# A nanobody against a contact-dependent growth inhibition immunity protein

The nanobody covered a mostly helical surface on a contact-dependent growth inhibition system immunity protein from Betaproteobacteria. This surface comprised the N-terminus, an acidic helix end with the loop after it, and one side of the next helix.

Target sequence: MTSQKLNALEQLLGSYFHQDWAEEFDSDKSAIQAIIESEPKEQLLAGAHEIDELLGSSLTSDELGEVLINKLGCYFDPATLGLTCEQWLKKVRQEFQHQH

Starting nanobody: EVQLVESGGGLVQPGGSLRLSCAASGYTSGILEMGWYRQAPGKGREFVAAISSSGSTRYADSVKGRFTISRDNSKNTVYLQMNSLRAEDTAVYYCAALSILDGLTEYWGQGTQVTVSS

Numbering is sequential along each chain and follows no antibody scheme. All structures and binding effects were computed, and none was measured. Each variant was compared with the parent sequence, the best design up to that point, and every mutation was in the binder.

## CDR2 and CDR3 on the target's helices

The first variant, S52D, changed a CDR2 serine that lay against target Glu53. Predicted affinity was much higher, and this became the parent sequence. Asp52 formed a hydrogen bond to target His49, while binder Ser53 gained contact with Glu53. The new bond probably outweighed the cost of placing two carboxylates close together.

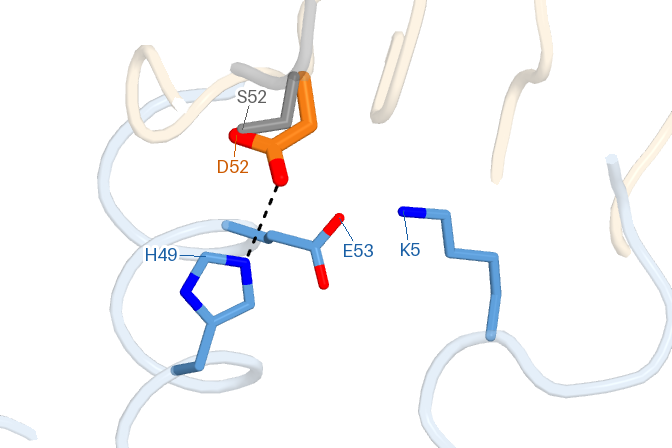
S52D near target Lys5, His49 and Glu53, with the old side chain gray, the new one orange and target residues blue. Each close-up shows one of several predicted models, with close polar atoms joined by dashes; the description keeps to bonds found in a majority of the models.

L98I/I100L/T105S altered CDR3, where Leu98 rested on target Met1 and Lys5, Ile100 met target Leu6, Leu59, Val67 and Lys71, and Thr105 had no steady contact. It ranked far worse and was dropped. No reliable pose emerged to show why such conservative changes fared poorly.

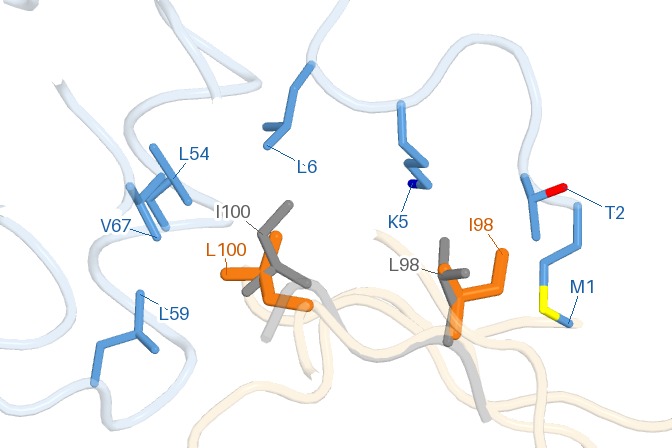
L98I and I100L, overlaid on the parent pose, near target Met1, Lys5, Leu6, Leu59 and Val67.

S53G/S54D/S56I reworked CDR2. Ser53 had hydrogen-bonded to the target's Glu53 backbone and touched Glu53, Gly56 and Ser57; Ser54 lay on target Asp52 and Glu53, and Ser56 grazed target His49. The set was predicted to weaken binding greatly, leaving the pose uncertain. Losing a hydroxyl or adding acid beside acid may have contributed.

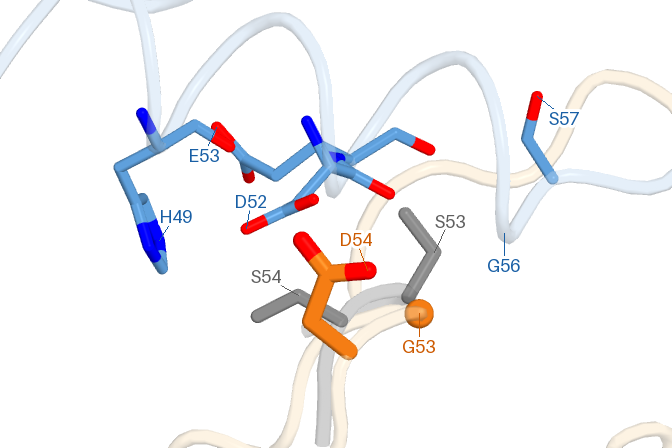
S53G and S54D, overlaid on the parent pose, near target Asp52, Glu53, Gly56 and Ser57.

R58E/L98I/I100L paired the same changes at Leu98 and Ile100 with a charge reversal at CDR2 Arg58, which had no steady target contact. It ranked far better and became the parent sequence. Ile98 added target Thr2 to its contacts, whereas Leu100 only brushed target Leu6, Leu54, Leu59 and Val67. Binder Leu32 and Leu104 gained packing at the target's N-terminus, and binder Tyr27 lost some against target Glu63.

Glu58 remained out of steady contact. A tighter N-terminal fit may have helped, but no mutation was isolated, and the contacts did not explain the contrast with the T105S combination.

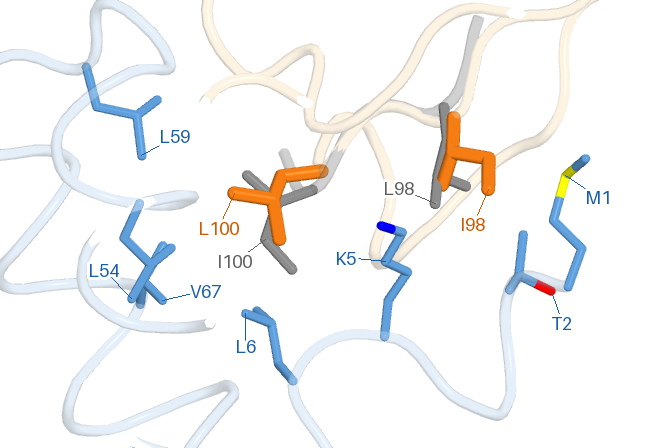
L98I and I100L near target Met1, Thr2, Lys5, Leu6, Leu59 and Val67.

## CDR1 between the N-terminus and the Ser57 loop

L32A shortened a CDR1 leucine that spanned target Lys5, Leu6 and Glu53. Predicted affinity was much lower. Ala32 merely skimmed target Glu53 and Ser57, and binder Ser53 and Ser54 lost packing, although binder Ser29 gained hydrogen bonds to target Ser58 and Glu63. Leucine's bulk probably helped seat both CDR1 and CDR2.

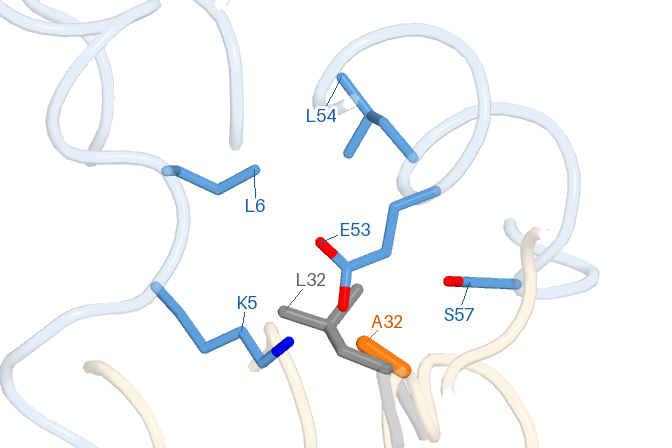
L32A near target Lys5, Leu6, Glu53 and Ser57.

G30F/L32E/S56Q replaced that leucine, the lightly touching Ser56, and Gly30, whose backbone hydrogen-bonded to that of target Ser57. The combination was expected to hurt severely and gave no dependable pose. A ring at the backbone contact and a charge near target Leu6 and Glu53 were both plausible liabilities.

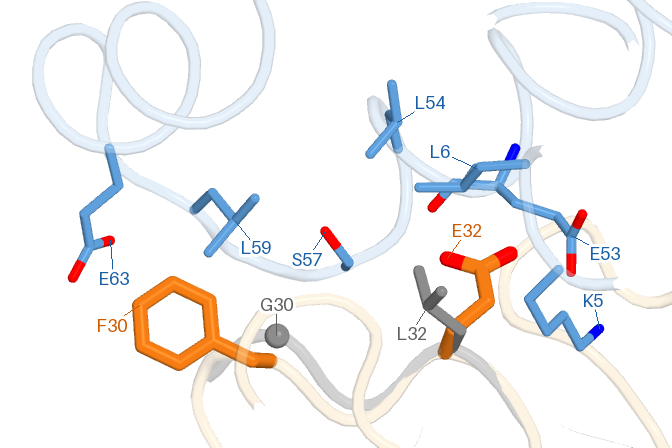
G30F and L32E, overlaid on the parent pose, near target Leu6, Glu53, Ser57 and Glu63.

G30E changed only the glycine paired with target Ser57. It ranked far worse, with no settled binding mode. A side chain may have hindered the close backbone approach, and nearby target Glu63 could have added repulsion.

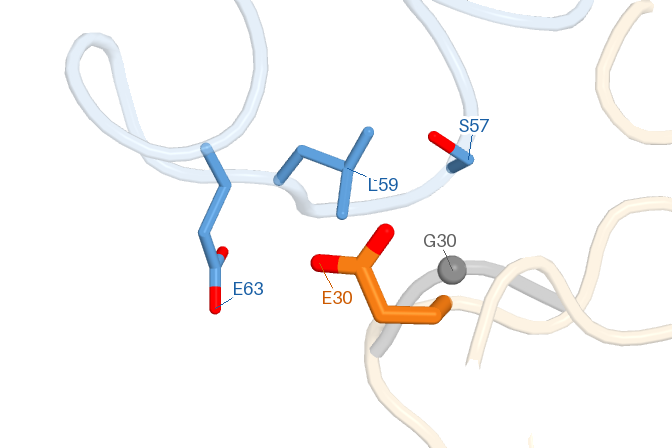
G30E, overlaid on the parent pose, near target Ser57, Leu59 and Glu63.

## CDR1 and CDR2 around the acidic helix end

Y27H/L32F/D52E altered Tyr27's hydrogen bond to target Glu63, Leu32's packing, and Asp52's bond to target His49. It was expected to reduce affinity sharply, and the complex could not be placed reliably. Each change kept some chemical character but altered reach or shape, which may have mattered more.

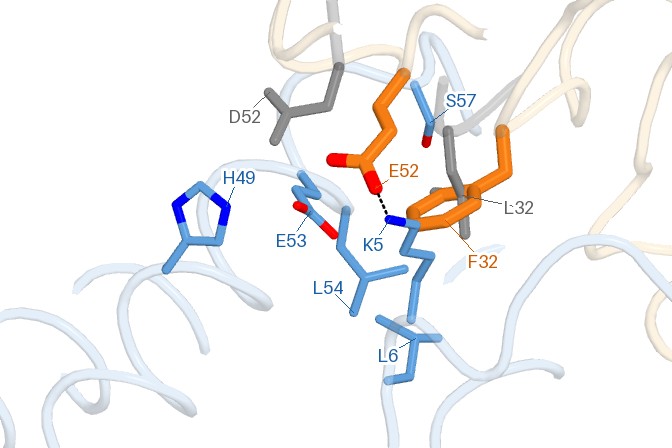
L32F and D52E near target Lys5, Leu6, His49 and Glu53.

G30L/I31V/S53H changed Gly30 and Ile31, which respectively bonded to and grazed target Ser57, along with Ser53 at the helix end. Predicted affinity fell steeply, and the pose was unresolved. Added bulk at either backbone contact could have been responsible.

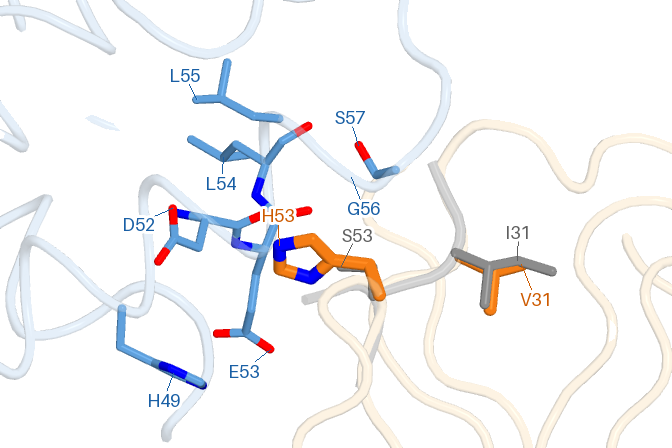
I31V and S53H, overlaid on the parent pose, near target Glu53, Gly56 and Ser57.

S53Y alone put a large ring where serine had bonded to the target's Glu53 backbone. It was predicted to weaken binding greatly and yielded no trustworthy pose. Tyrosine kept a hydroxyl, but probably held it too far out for this close contact.

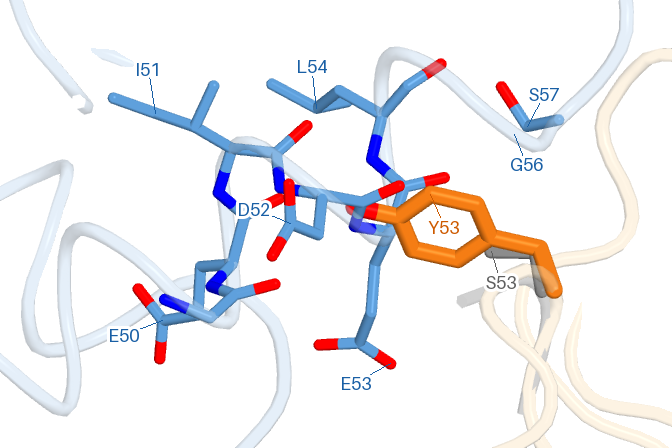
S53Y, overlaid on the parent pose, near target Asp52, Glu53, Gly56 and Ser57.

Y27H/S53T/S54Q changed the partner of target Glu63 and both serines lying on target Glu53. This variant ranked far worse. His27 had no steady contact, and Thr53 kept the backbone bond but packed only against target Gly56. Gln54 reached target His49 and bonded to the target's Asp52 backbone, gains that apparently did not offset the losses.

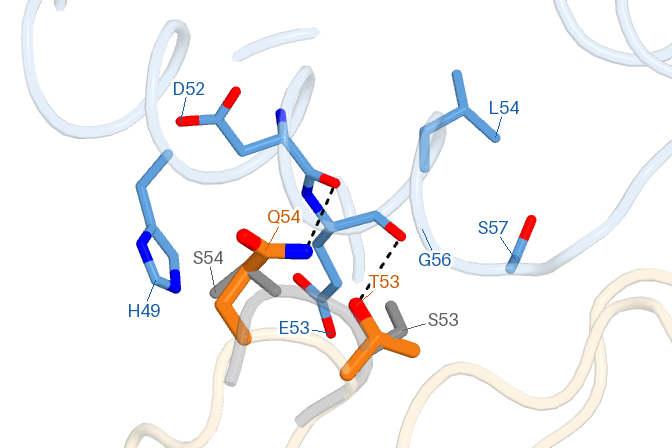
S53T and S54Q near target His49, Asp52, Glu53 and Gly56.

D52K reversed the charge of the residue bonded to target His49 and adjacent to target Glu53. Predicted affinity was much lower, with no clear pose. Although lysine might have seemed suited to Glu53, the ordering of aspartate above both serine and lysine suggested that a short acceptor for His49 mattered more.

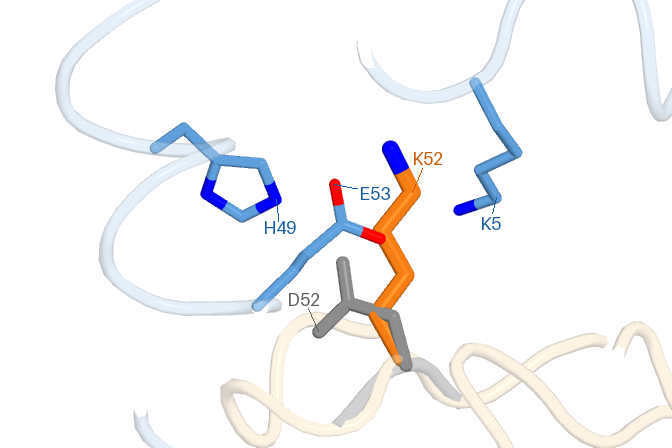
D52K, overlaid on the parent pose, near target Lys5, His49 and Glu53.

L32F/S53F/G103L enlarged two residues touching target Glu53 and a CDR3 glycine that skimmed target Lys71. It was expected to hurt badly, and no convincing complex formed in the prediction. Crowding at position 53 would agree with S53Y, though the other mutations could also have contributed.

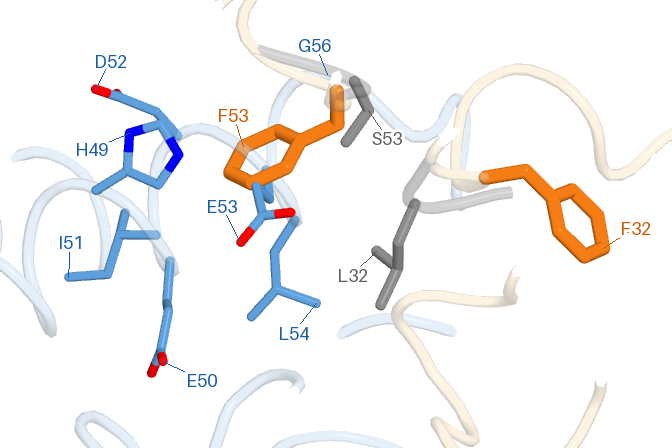
L32F and S53F, overlaid on the parent pose, near target His49, Asp52, Glu53 and Gly56.

## Side chains along the helix end and its loop

G30N put a neutral polar residue at the backbone pairing with target Ser57. It ranked far worse. That bond disappeared, and Asn30 only grazed target Leu59 and Glu63. Binder Ser29 paired with the target's Ser58 backbone and binder Leu100 settled on Leu59, but binder Leu32, Ser53 and Ser54 all lost packing on target Glu53. Charge alone was therefore unlikely to explain G30E; the site seemed to need glycine's small size or flexibility.

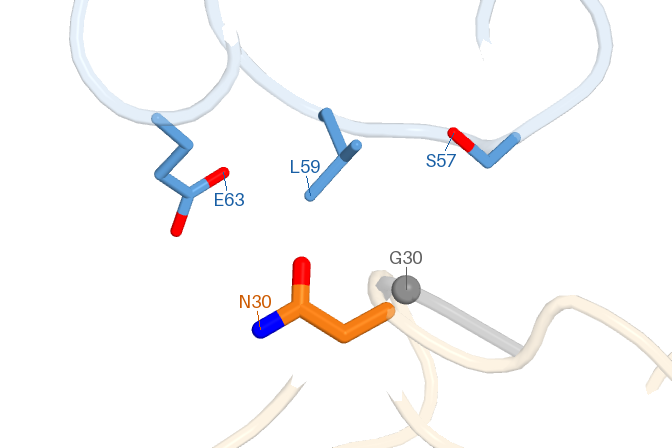
G30N near target Ser57, Leu59 and Glu63.

L32T made the leucine on target Lys5, Leu6 and Glu53 smaller and polar. It was expected to reduce affinity substantially. Thr32 kept Lys5 and hydrogen-bonded to Glu53 but lost Leu6, which binder Leu100 now packed against. Binder Ser29 and Ser53 also gained hydrogen bonds. As with alanine, new polar contacts seemed a poor substitute for leucine's packing.

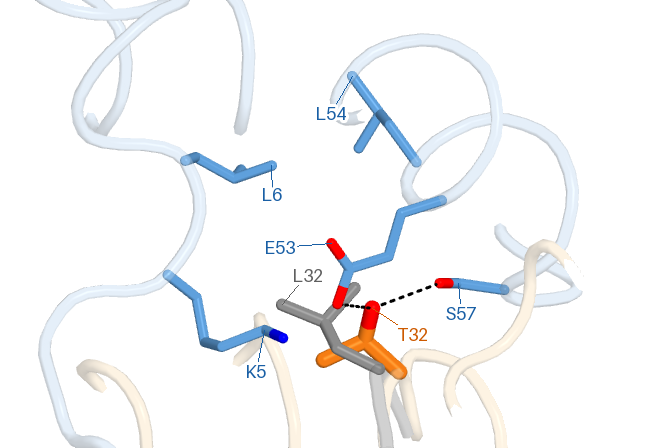
L32T near target Lys5, Leu6, Glu53 and Ser57.

S54K placed a positive charge where serine rested on target Asp52 and Glu53. Predicted affinity was far lower, and the pose was indeterminate. Together with the aspartate and glutamine combinations, this hinted that small size mattered more than charge here.

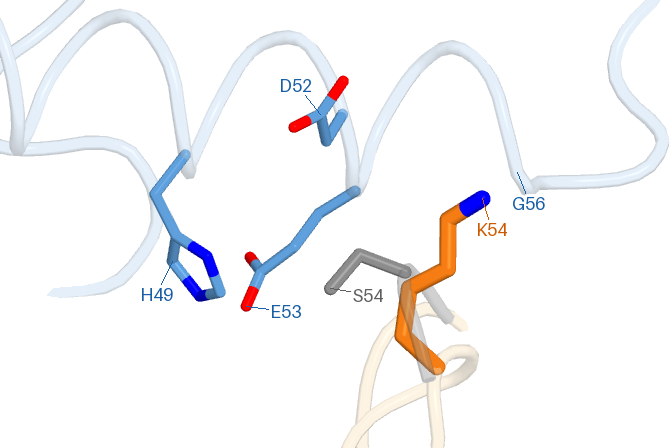
S54K near target His49, Asp52, Glu53 and Gly56.

G30T/S53T/E106K changed the residues bonded to the target's Ser57 and Glu53 backbones, plus CDR3 Glu106, which lay on target Met1 and Thr2. It ranked far worse, without a credible pose. Glycine's loss was a likely contributor, but the three effects could not be separated.

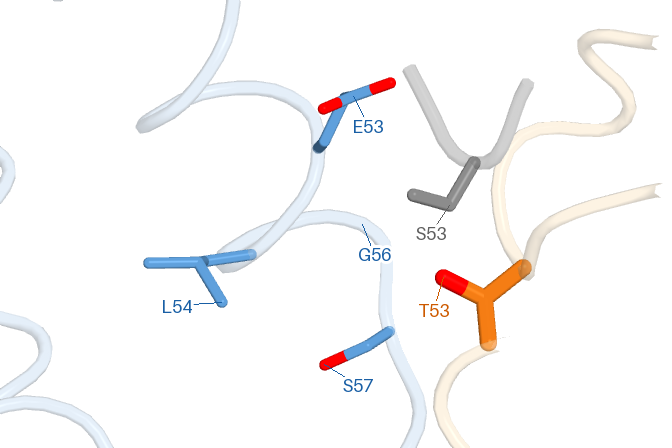
S53T near target Glu53, Leu54, Gly56 and Ser57.

## The whole interface

The best design carried S52D/R58E/L98I/I100L. It ranked far better than the starting nanobody, and its interface was predicted with confidence.

Final nanobody: EVQLVESGGGLVQPGGSLRLSCAASGYTSGILEMGWYRQAPGKGREFVAAIDSSGSTEYADSVKGRFTISRDNSKNTVYLQMNSLRAEDTAVYYCAAISLLDGLTEYWGQGTQVTVSS

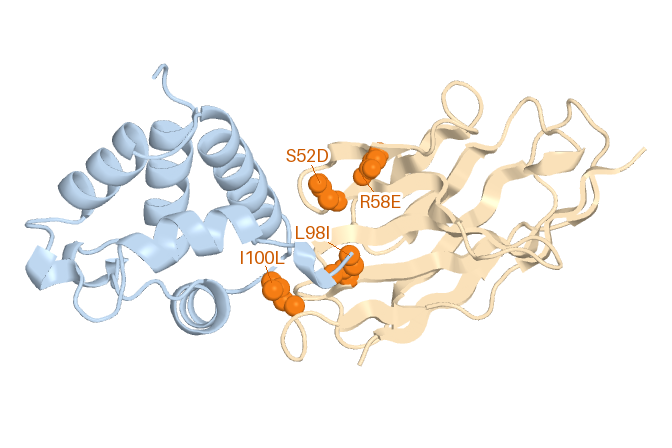
The final complex, with the target pale blue, the binder pale orange and side chains that differ from the start as orange spheres.

The predictions favored a close fit at the target's helix end and loop: binder Gly30 against the Ser57 backbone, small serines at binder positions 53 and 54, and a short acceptor, Asp52, for target His49. Binder Leu32 supplied the hydrophobic bulk linking target Lys5, Leu6 and Glu53.

At the target's N-terminus, the favored design used aliphatic Ile98 and Leu104, supported by Tyr37 and Glu106, while binder Glu33 formed a salt bridge with target Lys5. Binder Tyr27 and Lys75 added hydrogen bonds to target Glu63 and the Gly56 backbone. These contacts were not tested singly, and Glu58, Ile98 and Leu100 were supported only as a set.

The predictions argued against adding a side chain at binder position 30, bulk at 53, a smaller residue at 32, or lysine at 52 or 54 merely to match the target's negative charge.